# Substitutions in a nanobody designed against a DUF2783 protein

The target is a DUF2783 domain-containing protein from Pseudomonadota.

Target sequence: MHLDTRLRLPDPDAFYEALIDMHRDLPDSESQLVNAKLVLLLANQIGDLDVLREAMALARSGAAVLEGAPGAPALQ

Starting nanobody binder, numbered sequentially along the chain: QVQLVESGGGLVQPRGSLRLSCAASGFVSGILIMSWYRQAPGKEREMVSTILIKSGPTNYSDSVKGRFTISRDNAKNTVYLHMNSLKPEDTAVYYCNAFDLQNEPWGQGTQVTVSS

Modelled complex:
């Protein structure tokens, strides 16, 4: 299957509010942990690696990456 | 079901070192994340370090970053917490925790006491 990028959330504002509430009163390290758990739970619900790889590629696009010494791999 | 058993706690002087172990048994093939937490008397439990078991990435709370290292030995189904430069503030019961999508089992804890 392929990733569907059309808006499918019936109430995106309610979803964003729930995400904010999930992180309320968490230090940064706990926030990173709960995000990792959420990604794993949602990825398991989707259960299609082709869709998930497309989502990861899209999420990574535009991100600033760290450049190493000359000759290090760079994502273009 | 997964069982976790912590060990390696004890009494140590400031600036000393300890290595904690968390051995996992039971259905361990489903474990995705293992974490160390600690709870000092009268305080809430706090995350110390975490590792993604399959791929290896680690993370640390700010209070231990640079002093503690989490590592894994997947052949033994064990994670370690290498604690260096210990401070009295590190005195707590240390708990191991795992996440496998269905459950989040906890160990019984191991006491670490840093004398002053």
């Amino acid at each position: 299957m392929h990733l569907d990028t059309r808006l499918r959330l019936p109430d995106p504002d309610a979803f964003y509010e729930a995400l904010i509430d999930m992180h309320r009163d968490l230090p940064d390290s706990e926030s990173q942990l709960v995000n990792a758990k959420l990604v794993l739970l949602l990825a398991n619900q989707i259960g299609d690696l082709d869709v998930l790889r497309e989502a990861m590629a899209l999420a990574r696009s535009g991100a600033a990456v760290l450049e190493g010494a000359p000759g290090a791999p760079a994502l273009q | 079901q997964v069982q976790l058993v912590e060990s390696g706690g004890g009494l140590v002087q400031p600036r000393g070192s300890l290595r904690l172990s968390c051995a996992a048994s039971g259905f361990v093939s489903g474990i995705l994340i293992m974490s160390w937490y600690r709870q000092a008397p009268g305080k809430e439990r706090e995350m110390v370090s975490t590792i993604l078991i399959k791929s290896g990435p680690t993370n640390y709370s700010d209070s231990v970053k640079g002093r503690f290292t989490i590592s894994r030995d997947n052949a033994k189904n064990t994670v370690y917490l290498h604690m260096n430069s210990l401070k009295p503030e590190d005195t707590a019961v240390y708990y191991c925790n795992a996440f496998d999508l269905q459950n989040e089992p906890w160990g019984q804890g191991t006491q670490v006491t840093v004398s002053s």

All structures and effects on binding described here are computed predictions, not laboratory measurements.

1. The first mutant combines Leu52 to Phe in CDR2 with Glu104 to Asp in CDR3. Leu52 has no steady contact with the target, while Glu104 forms a salt bridge with target Lys37. The predicted association is on par with that of the starting design, which is retained. Phe52 reaches target Ala36 and Asp104 keeps the salt bridge, suggesting that a shorter acid can serve here and that the added contact is worth little.

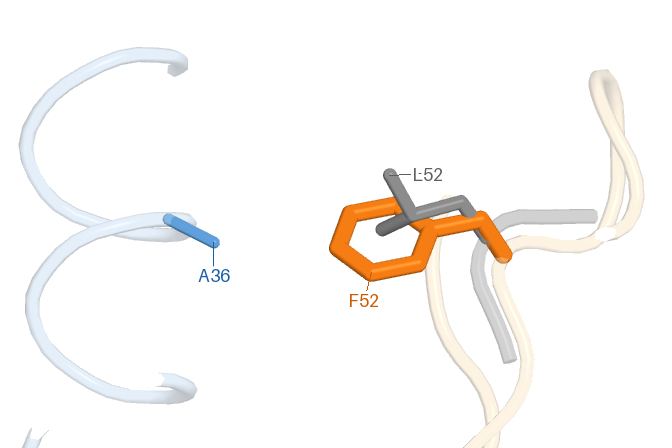
Leu52 to Phe beside target Ala36, with the old side chain in gray, the new one in orange and target residues in blue. In every panel, a dashed line is a polar contact in that particular model; only those that persist from model to model count as bonds in the text.

2. Leu101 to Phe replaces a CDR3 residue that rests against target Leu40, Leu41 and Asn44. The mutant is predicted to be a poorer binder than the starting design. Phe101 keeps Leu40 and Asn44 but loses Leu41, and binder Thr50 parts from target Leu33. The rigid ring probably fits this spot less well than leucine.

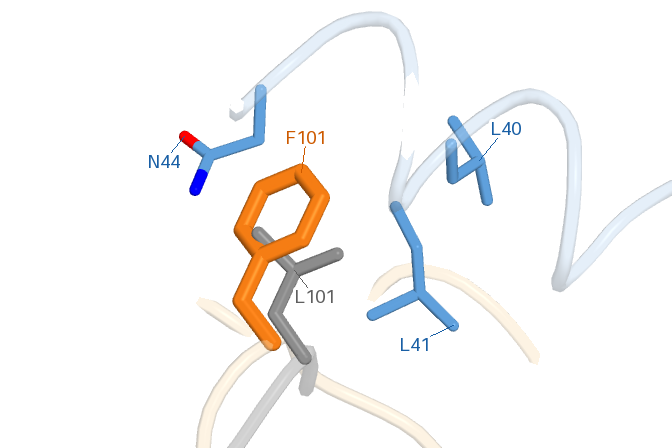
Leu101 to Phe with target Leu40, Leu41 and Asn44.

3. Ile33 to Ser in CDR1 accompanies Glu104 to Asp. Ile33 lies against target Leu33 and Leu40, and Glu104 pairs with target Lys37. For predicted binding, the combination is severely detrimental. No reliable arrangement of the complex emerges. Since Asp104 is tolerated in the first mutant, the likelier cause is the small, polar serine, which would leave two target leucines poorly covered.

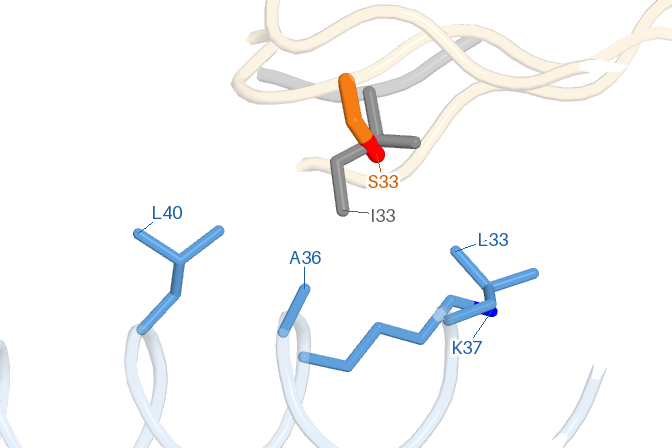
Ile33 to Ser with target Leu33, Ala36, Lys37 and Leu40.

4. Leu32 to Met in CDR1 is paired with Leu101 to Ile. Both leucines touch target Leu40, and Leu101 also meets Leu41 and Asn44. The substitutions seem to leave predicted affinity intact, and the starting design stays in place. Met32 still reaches Leu40, but Ile101 retains only Asn44, and binder Thr50 loses target Leu33. The contacts do not explain why these losses cost so little.

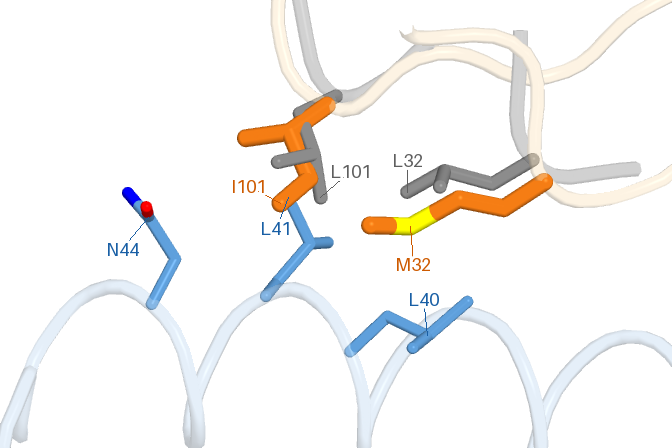
Leu101 to Ile and Leu32 to Met with target Leu40, Leu41 and Asn44.

5. Phe99 to Gln alters a CDR3 residue whose ring sits against target Lys37, Leu40 and Leu41. Introduced into the binder, it gives a predicted affinity that is badly compromised. The mutant cannot be placed on the target with confidence. A polar amide presumably cannot replace the broad surface that the ring offers to two leucines and the hydrocarbon stem of a lysine.

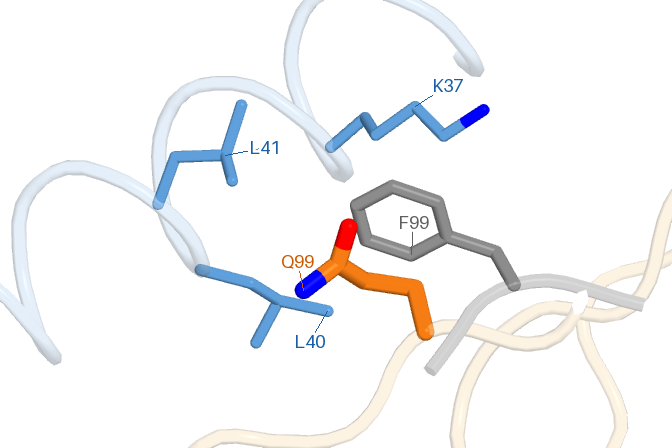
Phe99 to Gln with target Lys37, Leu40 and Leu41.

6. Leu32 to Ile and Ile33 to Asn change neighboring CDR1 residues, both touching target Leu40 and the second also touching target Leu33. For this mutant, the modelled association is strongly disfavored relative to the starting design. Its binding geometry is unresolved. The result resembles that with Ser33 and suggests that binder position 33 needs a hydrophobic side chain, although Ile32 may share responsibility.

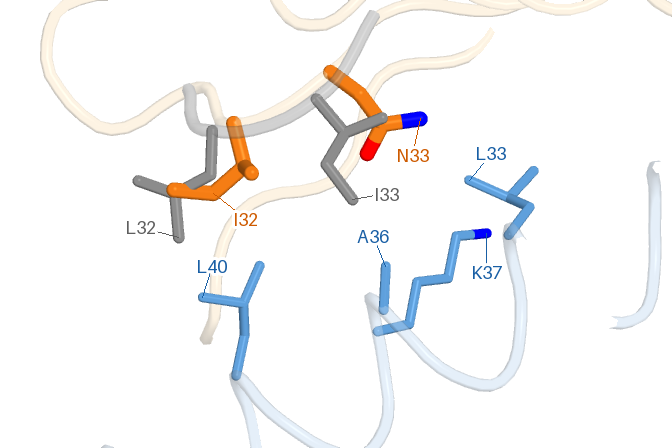
Ile33 to Asn and Leu32 to Ile with target Leu33, Ala36, Lys37 and Leu40.

7. Thr50 to Ile makes a CDR2 residue that contacts target Leu33 more hydrophobic. The prediction is a weaker binder than the starting design. Ile50 keeps Leu33 and adds target Leu75, near the end of the chain, but binder framework residue Met47 loses its backbone hydrogen bond to target Glu30. Hydrophobicity alone appears insufficient here, perhaps because the branched side chain has an unsuitable shape.

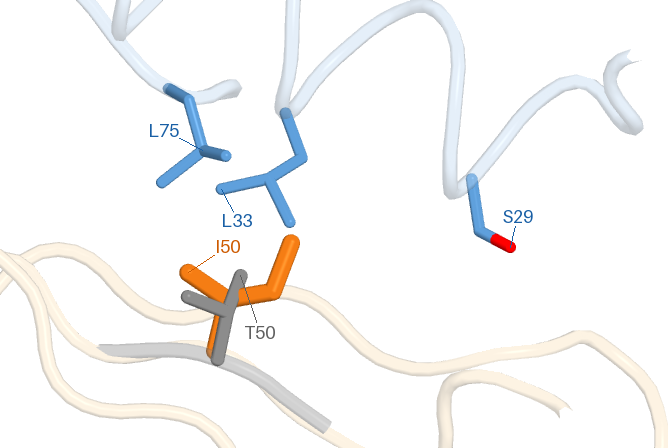
Thr50 to Ile with target Ser29, Leu33 and Leu75.

8. Phe99 to Trp enlarges the ring facing target Lys37, Leu40 and Leu41. As far as binding goes, the substitution is computed to be beneficial, and the mutant becomes the best design so far. Trp99 keeps all three partners and probably covers them more fully. Binder Asn59, in CDR2, gains a hydrogen bond to the backbone of target Ser29 and settles against target Gln32. The hydrogen bond from Met47 to target Glu30 disappears here too, so it seems dispensable.

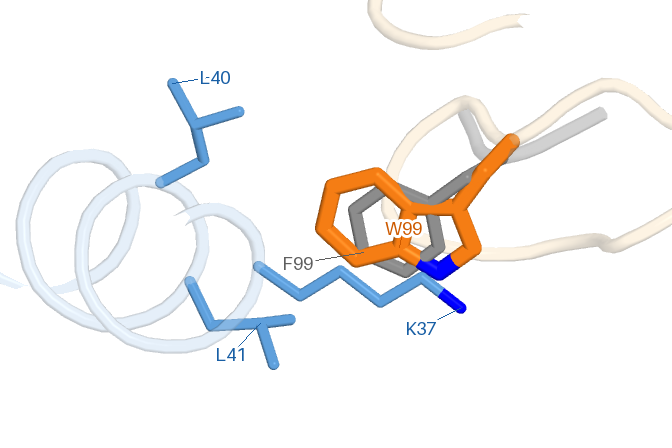
Phe99 to Trp with target Lys37, Leu40 and Leu41.

9. On the Trp99 background, Ser35 to Arg replaces a CDR1 residue that only grazes target Leu33. It seems to diminish predicted affinity sharply. No dependable model of the complex results. Arginine may be too long for the space, and it would bring a positive charge near target Lys37. A residue with little contact is therefore not necessarily free to change.

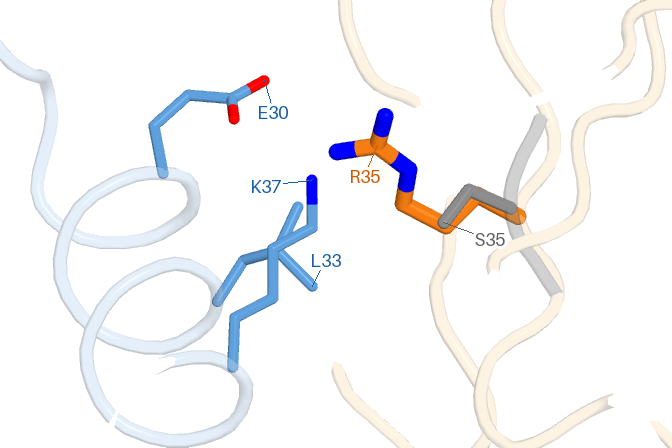
Ser35 to Arg with target Glu30, Leu33 and Lys37.

10. Trp99 to Lys exchanges the indole lying on target Lys37, Leu40 and Leu41 for a flexible, charged chain. The resulting affinity is expected to be far below that of the best design so far. As with Gln99, the binder finds no well-defined position. Loss of the aromatic surface could explain both results, with repulsion from Lys37 a possible further penalty here.

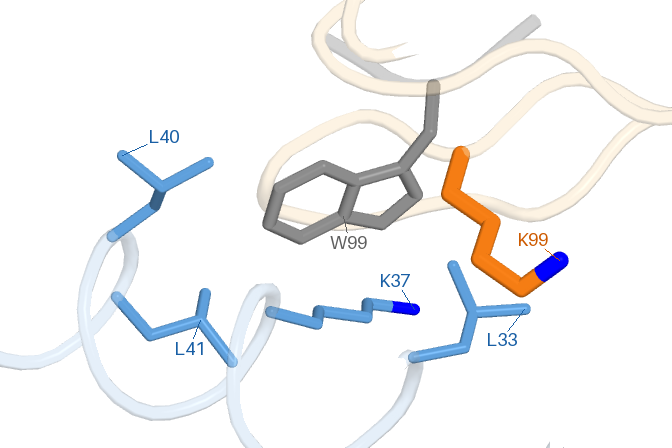
Trp99 to Lys with target Leu33, Lys37, Leu40 and Leu41.

11. Thr50 to Phe places an aromatic ring where threonine touches target Leu33. For the binder carrying it, the predicted association is favored over that of the best design so far, and Phe50 is carried forward with Trp99. The ring contacts both Gln32 and Leu33 of the target. Binder framework residue Tyr37 now meets target Glu30, while Asn59 gives up its hydrogen bond to target Ser29. A flat ring may lie along this helix better than isoleucine, although Ile50 was examined before Trp99 was present.

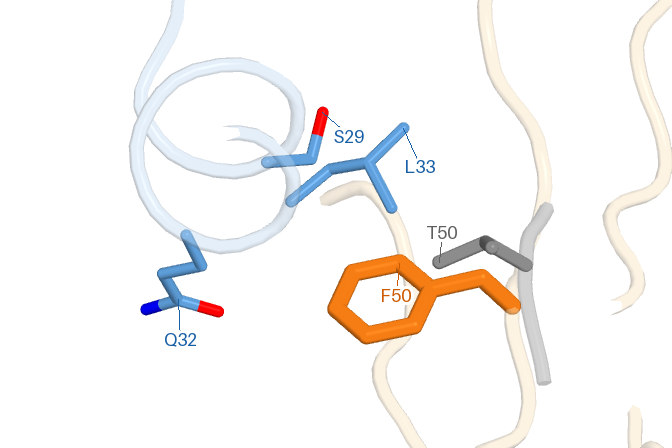
Thr50 to Phe with target Ser29, Gln32 and Leu33.

12. Trp99 to Tyr and Leu101 to Gln are made together in CDR3. Both original residues touch target Leu40 and Leu41, with Trp99 also reaching Lys37 and Leu101 reaching Asn44. This is likely, on the prediction, a poorer binder than the best design so far. Tyr99 retains only Lys37, while Gln101 keeps the two leucines. Withdrawal of the ring from those leucines is a plausible cause, but the two effects are not separated.

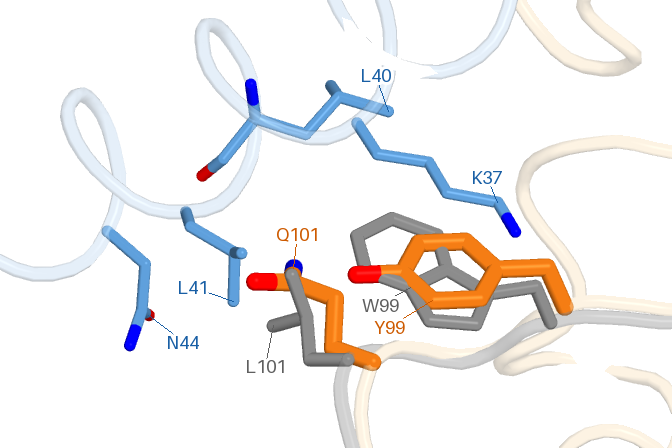
Leu101 to Gln and Trp99 to Tyr with target Lys37, Leu40, Leu41 and Asn44.

13. Leu32 to Ile is combined with Asn59 to Lys. Leu32 contacts target Leu40, and Asn59 both lies against and hydrogen bonds to target Gln32. The pair is predicted to be highly detrimental to binding. Ile32 scarcely reaches Leu40, and Lys59 stays beside Gln32 without the hydrogen bond. Either loss could matter, and since Ile32 also appears in the sixth mutant, the lysine cannot be singled out.

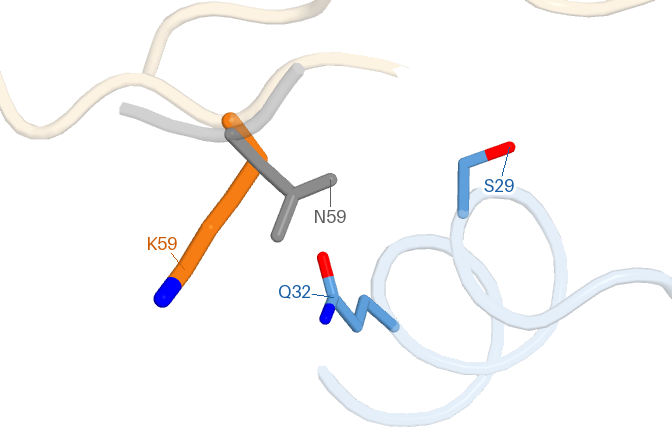
Asn59 to Lys with target Ser29 and Gln32.

14. Phe50 to Tyr adds a hydroxyl to the ring that spans target Gln32 and Leu33. In the model, it seems to diminish affinity relative to the best design so far. Tyr50 keeps Leu33 but loses Gln32. The hydroxyl gains no hydrogen bond to the target and may push the ring out of its preferred position.

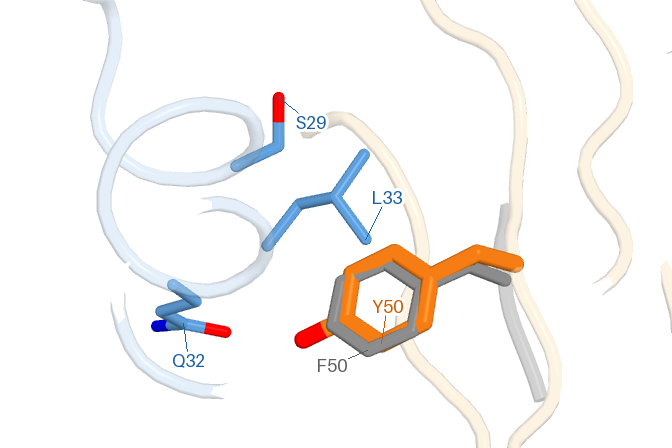
Phe50 to Tyr with target Ser29, Gln32 and Leu33.

15. Leu32 to Gln and Leu101 to Gln replace two leucines that touch target Leu40, the second also contacting Leu41 and Asn44. Together they give an improved predicted affinity, and both are carried into the new best design so far. Binder Gln32 still rests on Leu40. Gln101 loses Asn44 but keeps Leu41 and forms a hydrogen bond to the backbone of Leu40. Glutamine may suit these positions by offering both a short hydrocarbon stem and a polar tip. Neither substitution can take sole credit, although the result points further toward Tyr99 as the liability in the twelfth mutant.

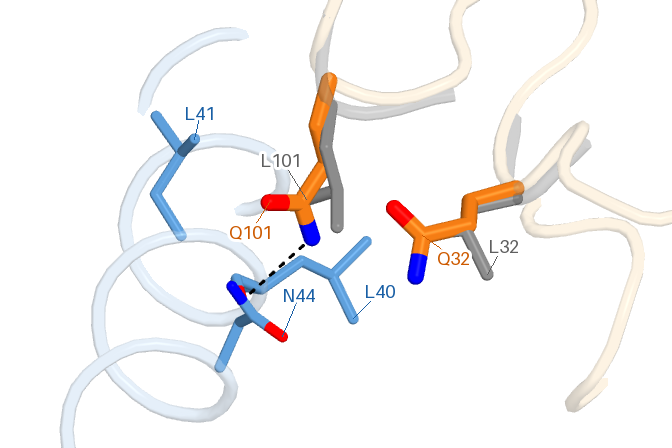
Leu101 to Gln and Leu32 to Gln with target Leu40, Leu41 and Asn44.

16. Phe50 to Arg puts a charged side chain in place of the ring on target Gln32 and Leu33. The computed association is strongly disfavored relative to the best design so far. Arg50 keeps Leu33, forms a salt bridge with target Glu30 and hydrogen bonds to the backbone of target Ser29. However, it loses Gln32, and binder Met47 no longer lies against target Glu30 or Leu33. The new polar bonds apparently cannot repay the lost packing and the cost of removing water from a charged group.

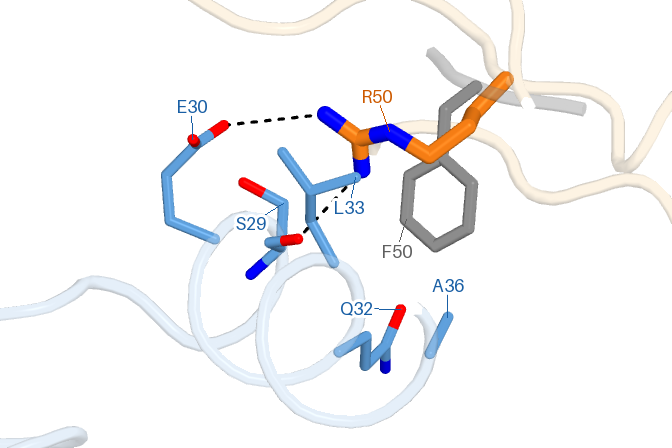
Phe50 to Arg with target Ser29, Glu30, Gln32, Leu33 and Ala36.

The best design overall is the fifteenth mutant, which carries Leu32 to Gln, Thr50 to Phe, Phe99 to Trp and Leu101 to Gln. It is predicted to bind far better than the starting design, and its interface is modelled with confidence.

Final sequence: QVQLVESGGGLVQPRGSLRLSCAASGFVSGIQIMSWYRQAPGKEREMVSFILIKSGPTNYSDSVKGRFTISRDNAKNTVYLHMNSLKPEDTAVYYCNAWDQQNEPWGQGTQVTVSS

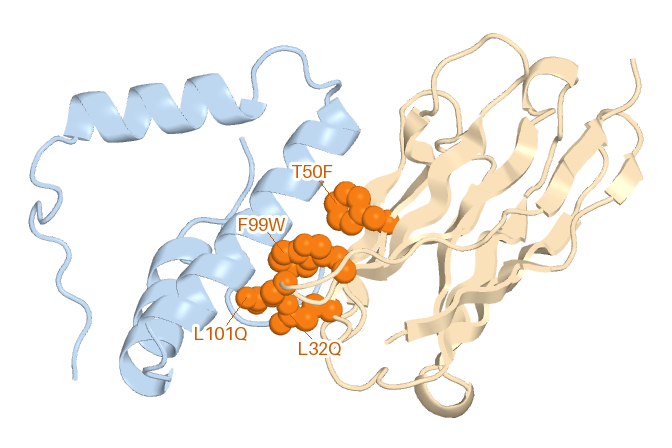
The whole final complex, with the target in pale blue, the binder in pale orange and side chains that differ from the start as orange spheres.

The predictions favor a binder that covers the target's helical surface at Leu33, Lys37, Leu40 and Leu41 with well-fitted hydrophobic side chains. Tryptophan is preferred at binder position 99, over Lys37 and the latter two leucines, and phenylalanine at position 50, over target Gln32 and Leu33. Binder Ile33 spans target Leu33, Lys37 and Leu40 and appears worth keeping, although its replacements were never made alone.

Around this core, the favored design has glutamines at binder positions 32 and 101, supported only as a pair, and an acid at position 104 facing target Lys37. Framework residues also take part, with Tyr37 hydrogen bonding to target Glu30 and Met47 resting on target Ser29, Glu30 and Leu33.

The predictions argue against glutamine or lysine at binder position 99, arginine at 35, phenylalanine at 101, and isoleucine, tyrosine or arginine at 50. Small polar residues at 33, isoleucine at 32, lysine at 59 and tyrosine at 99 are suspect on the evidence of paired substitutions. Added polar bonds appear useful only when the hydrophobic packing at the center is preserved.